Mutating a nanobody against Avd

The target is the bacterial diversity-generating retroelement protein Avd: MVELSRMEVRADDVIQYGYIAVKQFPKSEKFVLATRITDTMWELAALISSAIDAQYNSDKIKLMKEADRELRKLRIMVRNSMKLGFLPFKKYEHWSKLNDELGRMIGAWMRQISNRKG

The starting nanobody, numbered sequentially rather than by an antibody scheme: QVQLVESGGGSVQAGGSLRLSCAASGYISSIIYMAWFRQAPGKGDERVAVILTDLDVANYADSVKGRFTISQDNAKNTVYLQMNSLKPEDTALYYCASASRGLSRRSFDNWGQGTQVTVSS

Here is the predicted structure of the unmutated complex.
Amino acid sequence: MVELSRMEVRADDVIQYGYIAVKQFPKSEKFVLATRITDTMWELAALISSAIDAQYNSDKIKLMKEADRELRKLRIMVRNSMKLGFLPFKKYEHWSKLNDELGRMIGAWMRQISNRKG
Amino acid sequence: QVQLVESGGGSVQAGGSLRLSCAASGYISSIIYMAWFRQAPGKGDERVAVILTDLDVANYADSVKGRFTISQDNAKNTVYLQMNSLKPEDTALYYCASASRGLSRRSFDNWGQGTQVTVSS
Repeated sequence: MVELSRMEVRADDVIQYGYIAVKQFPKSEKFVLATRITDTMWELAALISSAIDAQYNSDKIKLMKEADRELRKLRIMVRNSMKLGFLPFKKYEHWSKLNDELGRMIGAWMRQISNRKG
Repeated sequence: QVQLVESGGGSVQAGGSLRLSCAASGYISSIIYMAWFRQAPGKGDERVAVILTDLDVANYADSVKGRFTISQDNAKNTVYLQMNSLKPEDTALYYCASASRGLSRRSFDNWGQGTQVTVSS
């Protein structure tokens, strides 16, 4: 219940930190990897907001499953940004912490909605 | 606390352009996102563009990508929507909105009155 506002704030944090992080990418990667990362962050946030706004729990769960898939894509790109040398380990570590916390909130919310009995 | 006033709506032929403006006043330091929404008759709201004001970065609905551009002028506390290559399906009431956190519709806590855009074929 209280988790919805925290989850939205964490999604804001992911986007804001993500833009800070990709600013330091090589110029060539700003048109490719950075764009894919930023598109994924916006889609993740849009899915979360749509799930919050949805009327029925079945729609909320469907949208949150999609958000979880987008978050997995984001984790892969963030890890590879560090492995390719575009992102220093300290920034990778902080961004990963934000992503992991958001993932736990998504999972907890889906479990909470799934456990509702009439 | 935050007041939003839209202007720039009107009628154009398909293929034309319009620029909407949204002047913000009041407690504008609380704003994280500014967005343009539209509502066509018999449809729900669609967020067509959003700008993260502190970082000056934007995101768009698929329906308007490449045609619409959201921008801001911090000296005037004004956000713009440049709409190019307009189509009849862009006909809608366009609303400016602001959010201090999150992107859900309920997180947009300040809204303008809207400005009508009509695109004729």

All structures and outcomes here come from computational predictions, and no affinity was measured.

The first design made the mutation I32L in CDR1, where the binder's Ile32 only grazed the target's Gln16. It was predicted to be beneficial and became the parent, the design that later ones were built on and compared with. Leu32 packed against the target's Asp12. Leucine branches one carbon farther from the backbone than isoleucine, and that shape probably fitted this surface better.

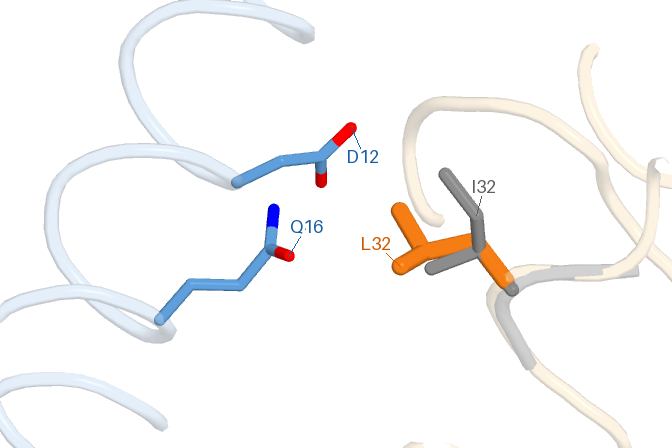
I32L near the target's Asp12 and Gln16, with the old side chain in gray, the new one in orange and target residues in blue. Each close-up shows one of several predicted models, with close polar atoms joined by dashes; only those that persist from model to model count as bonds in the text.

V57N changed a CDR2 valine that rested against the target's Tyr19. Predicted binding was much weaker, so Val57 stayed. Asn57 still touched Tyr19, and it also packed against and hydrogen bonded to the target's Trp42. Burying a polar amide between aromatic rings may have cost more in lost hydration than the new bond repaid.

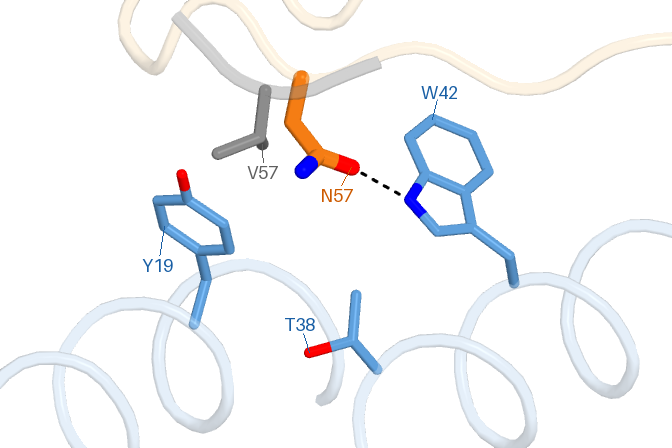
V57N with the target's Tyr19, Thr38 and Trp42.

L32R+R106N replaced the leucine lying on the target's Asp12 and a CDR3 arginine that brushed the target's Leu4, Ile52 and Asp53. The pair ranked far worse and was dropped. Arg32 formed a salt bridge with Asp12, but the binder's Gly102 lost its backbone hydrogen bond to that same residue, and Asn106 kept only a faint contact with Asp53. Arg32 may have disrupted the arrangement around Asp12, though either mutation could have been responsible.

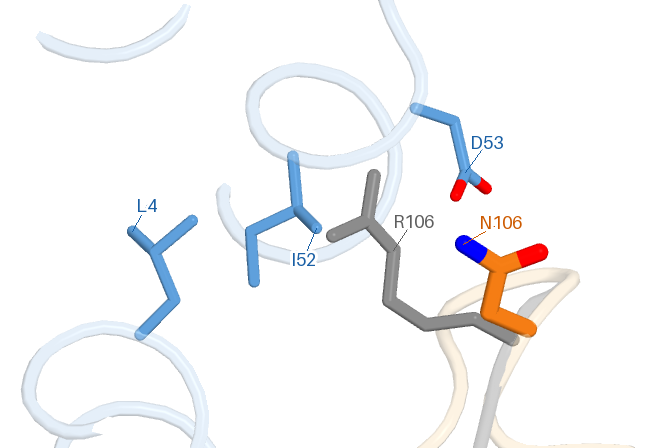
R106N with the target's Leu4, Ile52 and Asp53.

Next came Y33S+N59Y. In CDR1, Tyr33 hydrogen bonded to the target's Asp12 and packed against both Asp12 and Trp42, while Asn59 in CDR2 also lay against Trp42. By the model, this design was much less likely to bind, and the parent stood. It had no reliable placement on the target. Serine is too short to span the gap that tyrosine filled, a plausible cause that this pair alone could not establish.

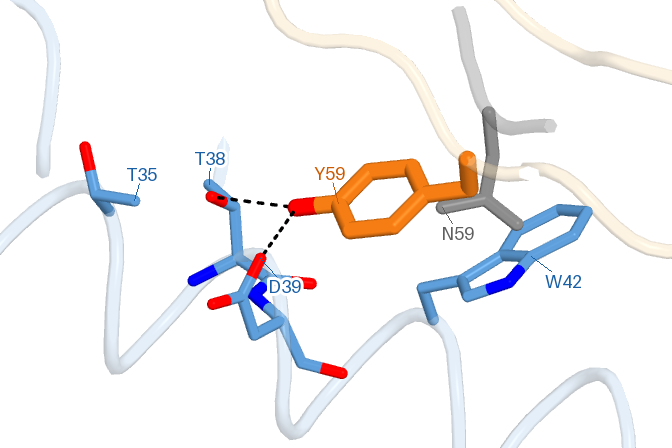
N59Y with the target's Thr35, Thr38, Asp39 and Trp42.

L32F+Y33R changed both CDR1 residues that contacted the target's Asp12, including the tyrosine that also reached Trp42. The combination was computed to be strongly unfavorable and was discarded. The binding geometry was too uncertain to read contacts from. Arginine could in principle pair with Asp12, but it lacks tyrosine's rigid ring, and a bulkier Phe32 might have added crowding.

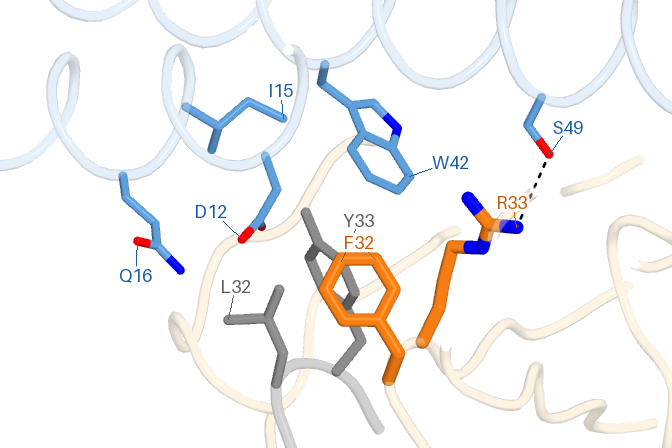
L32F+Y33R with the target's Asp12, Ile15, Gln16, Trp42 and Ser49.

In N59E+R101L, the outgoing asparagine touched the target's Trp42, and the outgoing CDR3 arginine packed against the target's Val9. Predicted binding was far weaker, and neither mutation was kept. The model did not settle on a complex. Both mutations made the binder more negative, which may have been a poor match for a site lined with acidic residues.

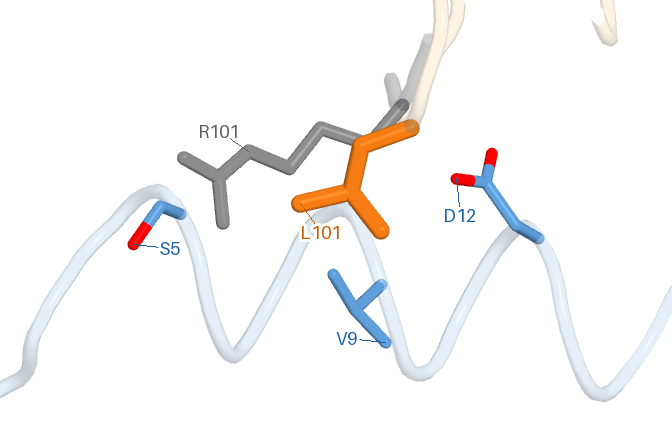
R101L laid onto the parent's pose, with the target's Ser5, Val9 and Asp12.

L55F+V57A altered two CDR2 residues, with Leu55 lying against the target's Gln16 and Tyr19, and Val57 against Tyr19. This design ranked better and took over as parent. Phe55 retained the leucine's contacts and extended to the target's Ile20 and Lys23, while Ala57 still met Tyr19. The binder's Leu32 also gained packing on Gln16, and its Leu52 on Tyr19. The broad ring probably covered more of the helix, perhaps with alanine making room, but the two effects were not separated.

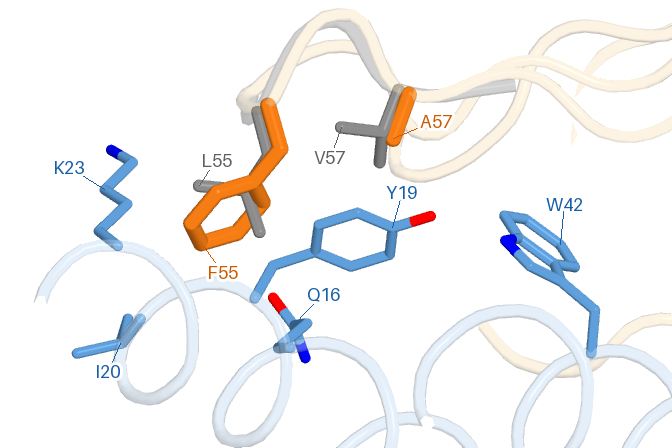
L55F+V57A with the target's Gln16, Tyr19, Ile20, Lys23 and Trp42.

V50I added a carbon to a CDR2 side chain that packed against the target's Trp42. The mutation was predicted to be deleterious, so valine was retained. Ile50 still touched Trp42. Elsewhere, the binder's Leu103 gained contact with the target's Ala45, and Phe55 lost contact with the target's Lys23. The space beside the tryptophan may already have been full, so that extra bulk nudged the binder.

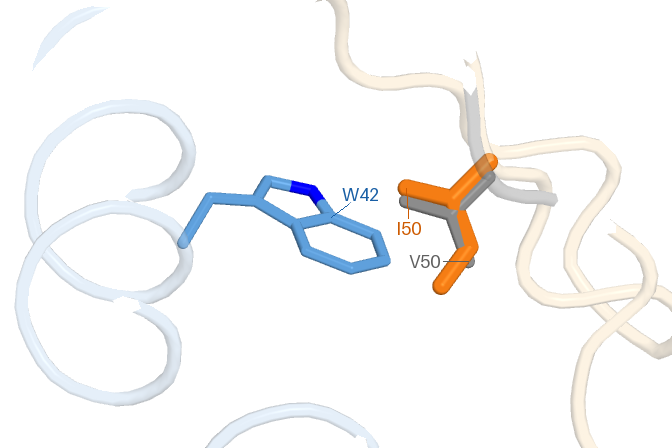
V50I beside the target's Trp42.

R101H exchanged the CDR3 arginine resting on the target's Val9. It was predicted to be neutral, and the parent kept Arg101. His101 packed against Val9 too, suggesting that this contact did not need a full positive charge. The binder's Phe55 again slipped off the target's Lys23, so that loss by itself was unlikely to explain the V50I result.

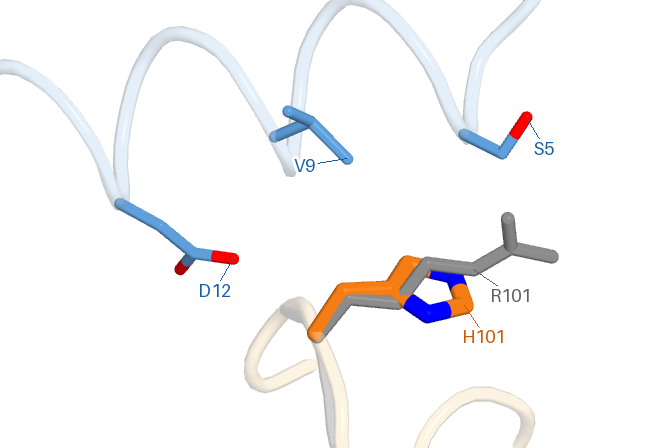
R101H with the target's Ser5, Val9 and Asp12.

L52R+T53L changed neighbors in CDR2. Leu52 packed against the target's Tyr19 and Trp42, whereas Thr53 had no consistent contact. The design ranked much worse and was set aside. Arg52 hydrogen bonded to the backbone of the target's Asp12 and stayed on Trp42 but left Tyr19, and Leu53 found no lasting partner. The binder's Leu32 and Phe55 also lost their respective contacts with the target's Gln16 and Lys23. A charge in this hydrophobic cluster was the likelier problem, although Leu53 could have affected the loop's shape.

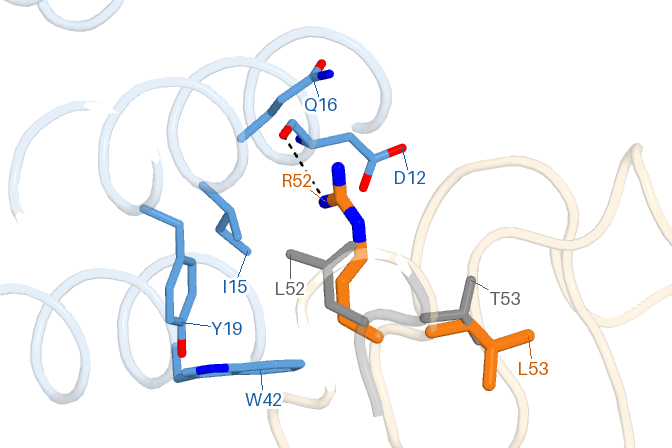
L52R+T53L with the target's Asp12, Ile15, Gln16, Tyr19 and Trp42.

S104M replaced a CDR3 serine that hydrogen bonded to the target's Glu8 through both backbone and side chain, and fitted against the target's Ser49 and Ile52. This single mutation was computed to be highly unfavorable, and Ser104 remained. No trustworthy binding mode emerged. Methionine has no hydroxyl to offer Glu8 and was probably too long for the space between the helices.

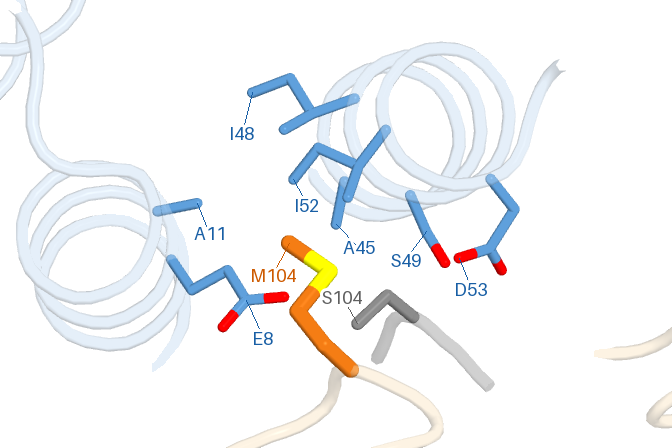
S104M with the target's Glu8, Ala11, Ala45, Ile48, Ser49, Ile52 and Asp53.

Y33E+S107D replaced the tyrosine bridging the target's Asp12 and Trp42, along with a CDR3 serine that hydrogen bonded to the target's Glu8. The model rated it far less likely to bind, leaving the parent unchanged. Its position on the target was unresolved. Each mutation put a carboxylate where a hydroxyl had bonded to an acidic residue, so repulsion at either site could account for the result.

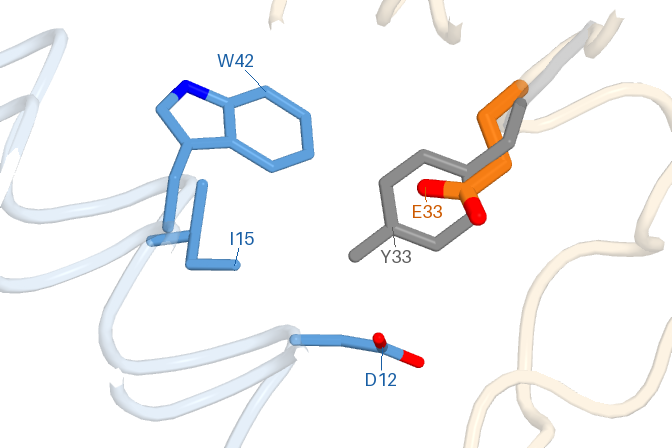
Y33E laid onto the parent's pose, with the target's Asp12, Ile15 and Trp42.

D54K+N59Y combined CDR2 mutations at Asp54, which had no stable contact, and Asn59, which lay against the target's Trp42. Predicted binding was stronger, and this became the parent. Tyr59 packed against the target's Trp42 and Ala46 and hydrogen bonded to its Glu43, while Lys54 only skimmed its Gln16. The binder's framework Arg47 gained a hydrogen bond to the target's Ser49, and Leu103 reached the target's Ala45. The contacts pointed toward Tyr59, although the charge reversal at 54 may have helped. They also made Y33S the likelier culprit in Y33S+N59Y, albeit on a different parent.

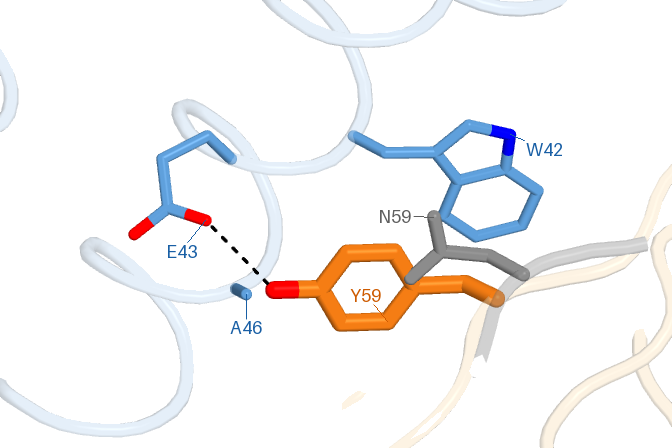
N59Y with the target's Trp42, Glu43 and Ala46.

V50T+A57E put polar groups into CDR2 in place of the valine on the target's Trp42 and the alanine on its Tyr19. The pair was predicted to be severely deleterious and was not carried forward. The binder adopted a different pose, with Thr50 making no persistent contact and Glu57 lying against the target's Lys91. As with V57N, polarity seemed ill suited to the aromatic patch, though the blame could not be divided here.

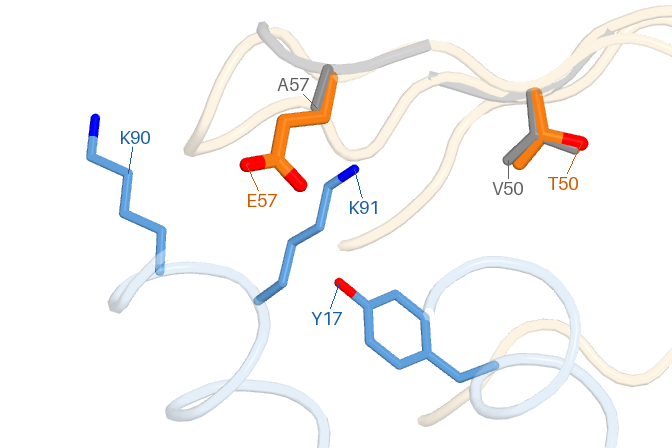
V50T+A57E with the parent laid onto the new pose, showing the target's Tyr17, Lys90 and Lys91.

K54Q+A58M changed CDR2 residues that made only glancing contact, Lys54 with the target's Gln16 and Ala58 with its Trp42. The design ranked about level with the parent, which was kept. Gln54 and Met58 touched the same partners just as lightly. Both positions appeared peripheral, and a positive charge at 54 was probably not needed for the earlier gain.

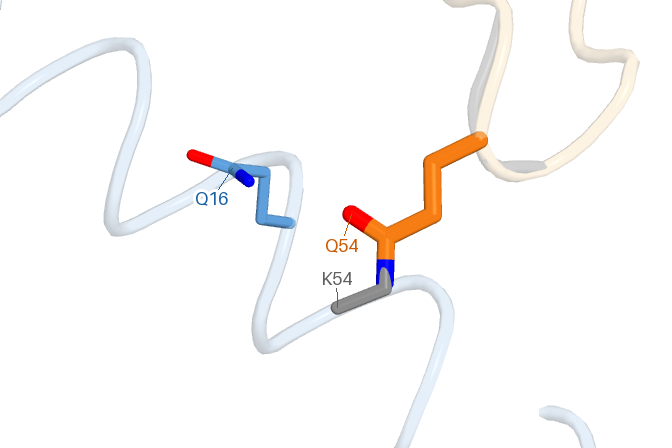
K54Q beside the target's Gln16.

G102N+S107N altered CDR3 at the glycine whose backbone hydrogen bonded to the target's Asp12 and the serine that bonded to its Glu8. Predicted binding was much weaker, and both original residues stayed. The model could not place this binder with confidence. A side chain at 102 may have crowded the target or distorted the loop, and Asn107 may have lacked serine's bonding geometry, but neither was tested alone.

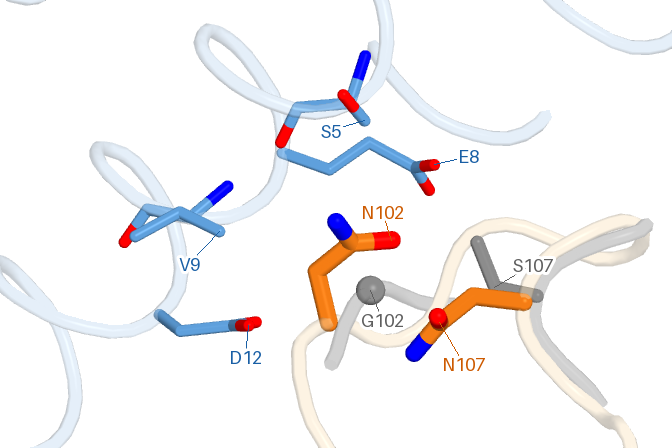
G102N+S107N laid onto the parent's pose, with the target's Ser5, Glu8, Val9 and Asp12.

The best design overall carried I32L+D54K+L55F+V57A+N59Y. It ranked far better than the starting nanobody and had a confidently predicted interface.

Its sequence was: QVQLVESGGGSVQAGGSLRLSCAASGYISSILYMAWFRQAPGKGDERVAVILTKFDAAYYADSVKGRFTISQDNAKNTVYLQMNSLKPEDTALYYCASASRGLSRRSFDNWGQGTQVTVSS

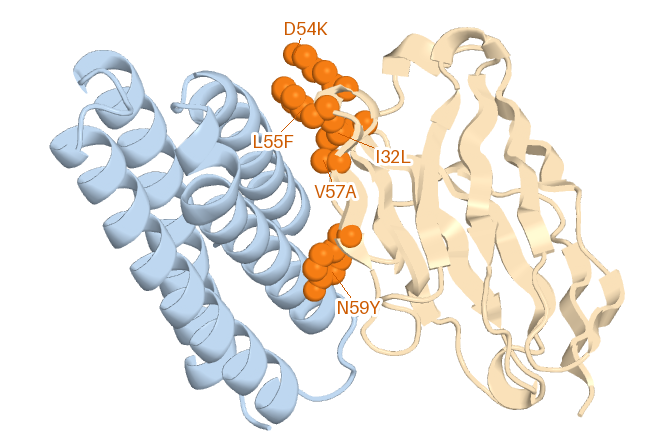
The final complex, with the target in pale blue, the binder in pale orange and the side chains that differ from the start as orange spheres.

The predictions favored a binder that covered the target's Tyr19 and Trp42 with well-fitted hydrophobic groups. On the binder, that meant valine rather than isoleucine at 50, leucine at 52, phenylalanine at 55 paired with a small nonpolar residue at 57, and tyrosine at 59, whose hydroxyl could also reach the target's Glu43. Leucine at 32 extended the packing over the target's Asp12 and Gln16.

At the target's acidic Glu8, Asp12 and Asp53, the predictions favored uncharged hydrogen bond donors: the hydroxyls of the binder's Tyr33, Ser104 and Ser107, and the CDR3 backbone from Gly102 to Arg105. Every design that replaced Tyr33, Gly102, Ser104 or Ser107 ranked far worse, although only Ser104 was changed alone. Positions 54 and 58 appeared more tolerant, and 101 accepted histidine.

The predictions argued against extra bulk at 50 or 104, polar or charged side chains at 50, 52 or 57, and new carboxylates facing the target's acidic residues, with much of that evidence coming from paired mutations. An added hydrogen bond or salt bridge was no guarantee of stronger predicted binding, and the designs that advanced all broadened the packing while keeping the existing hydrogen bonds.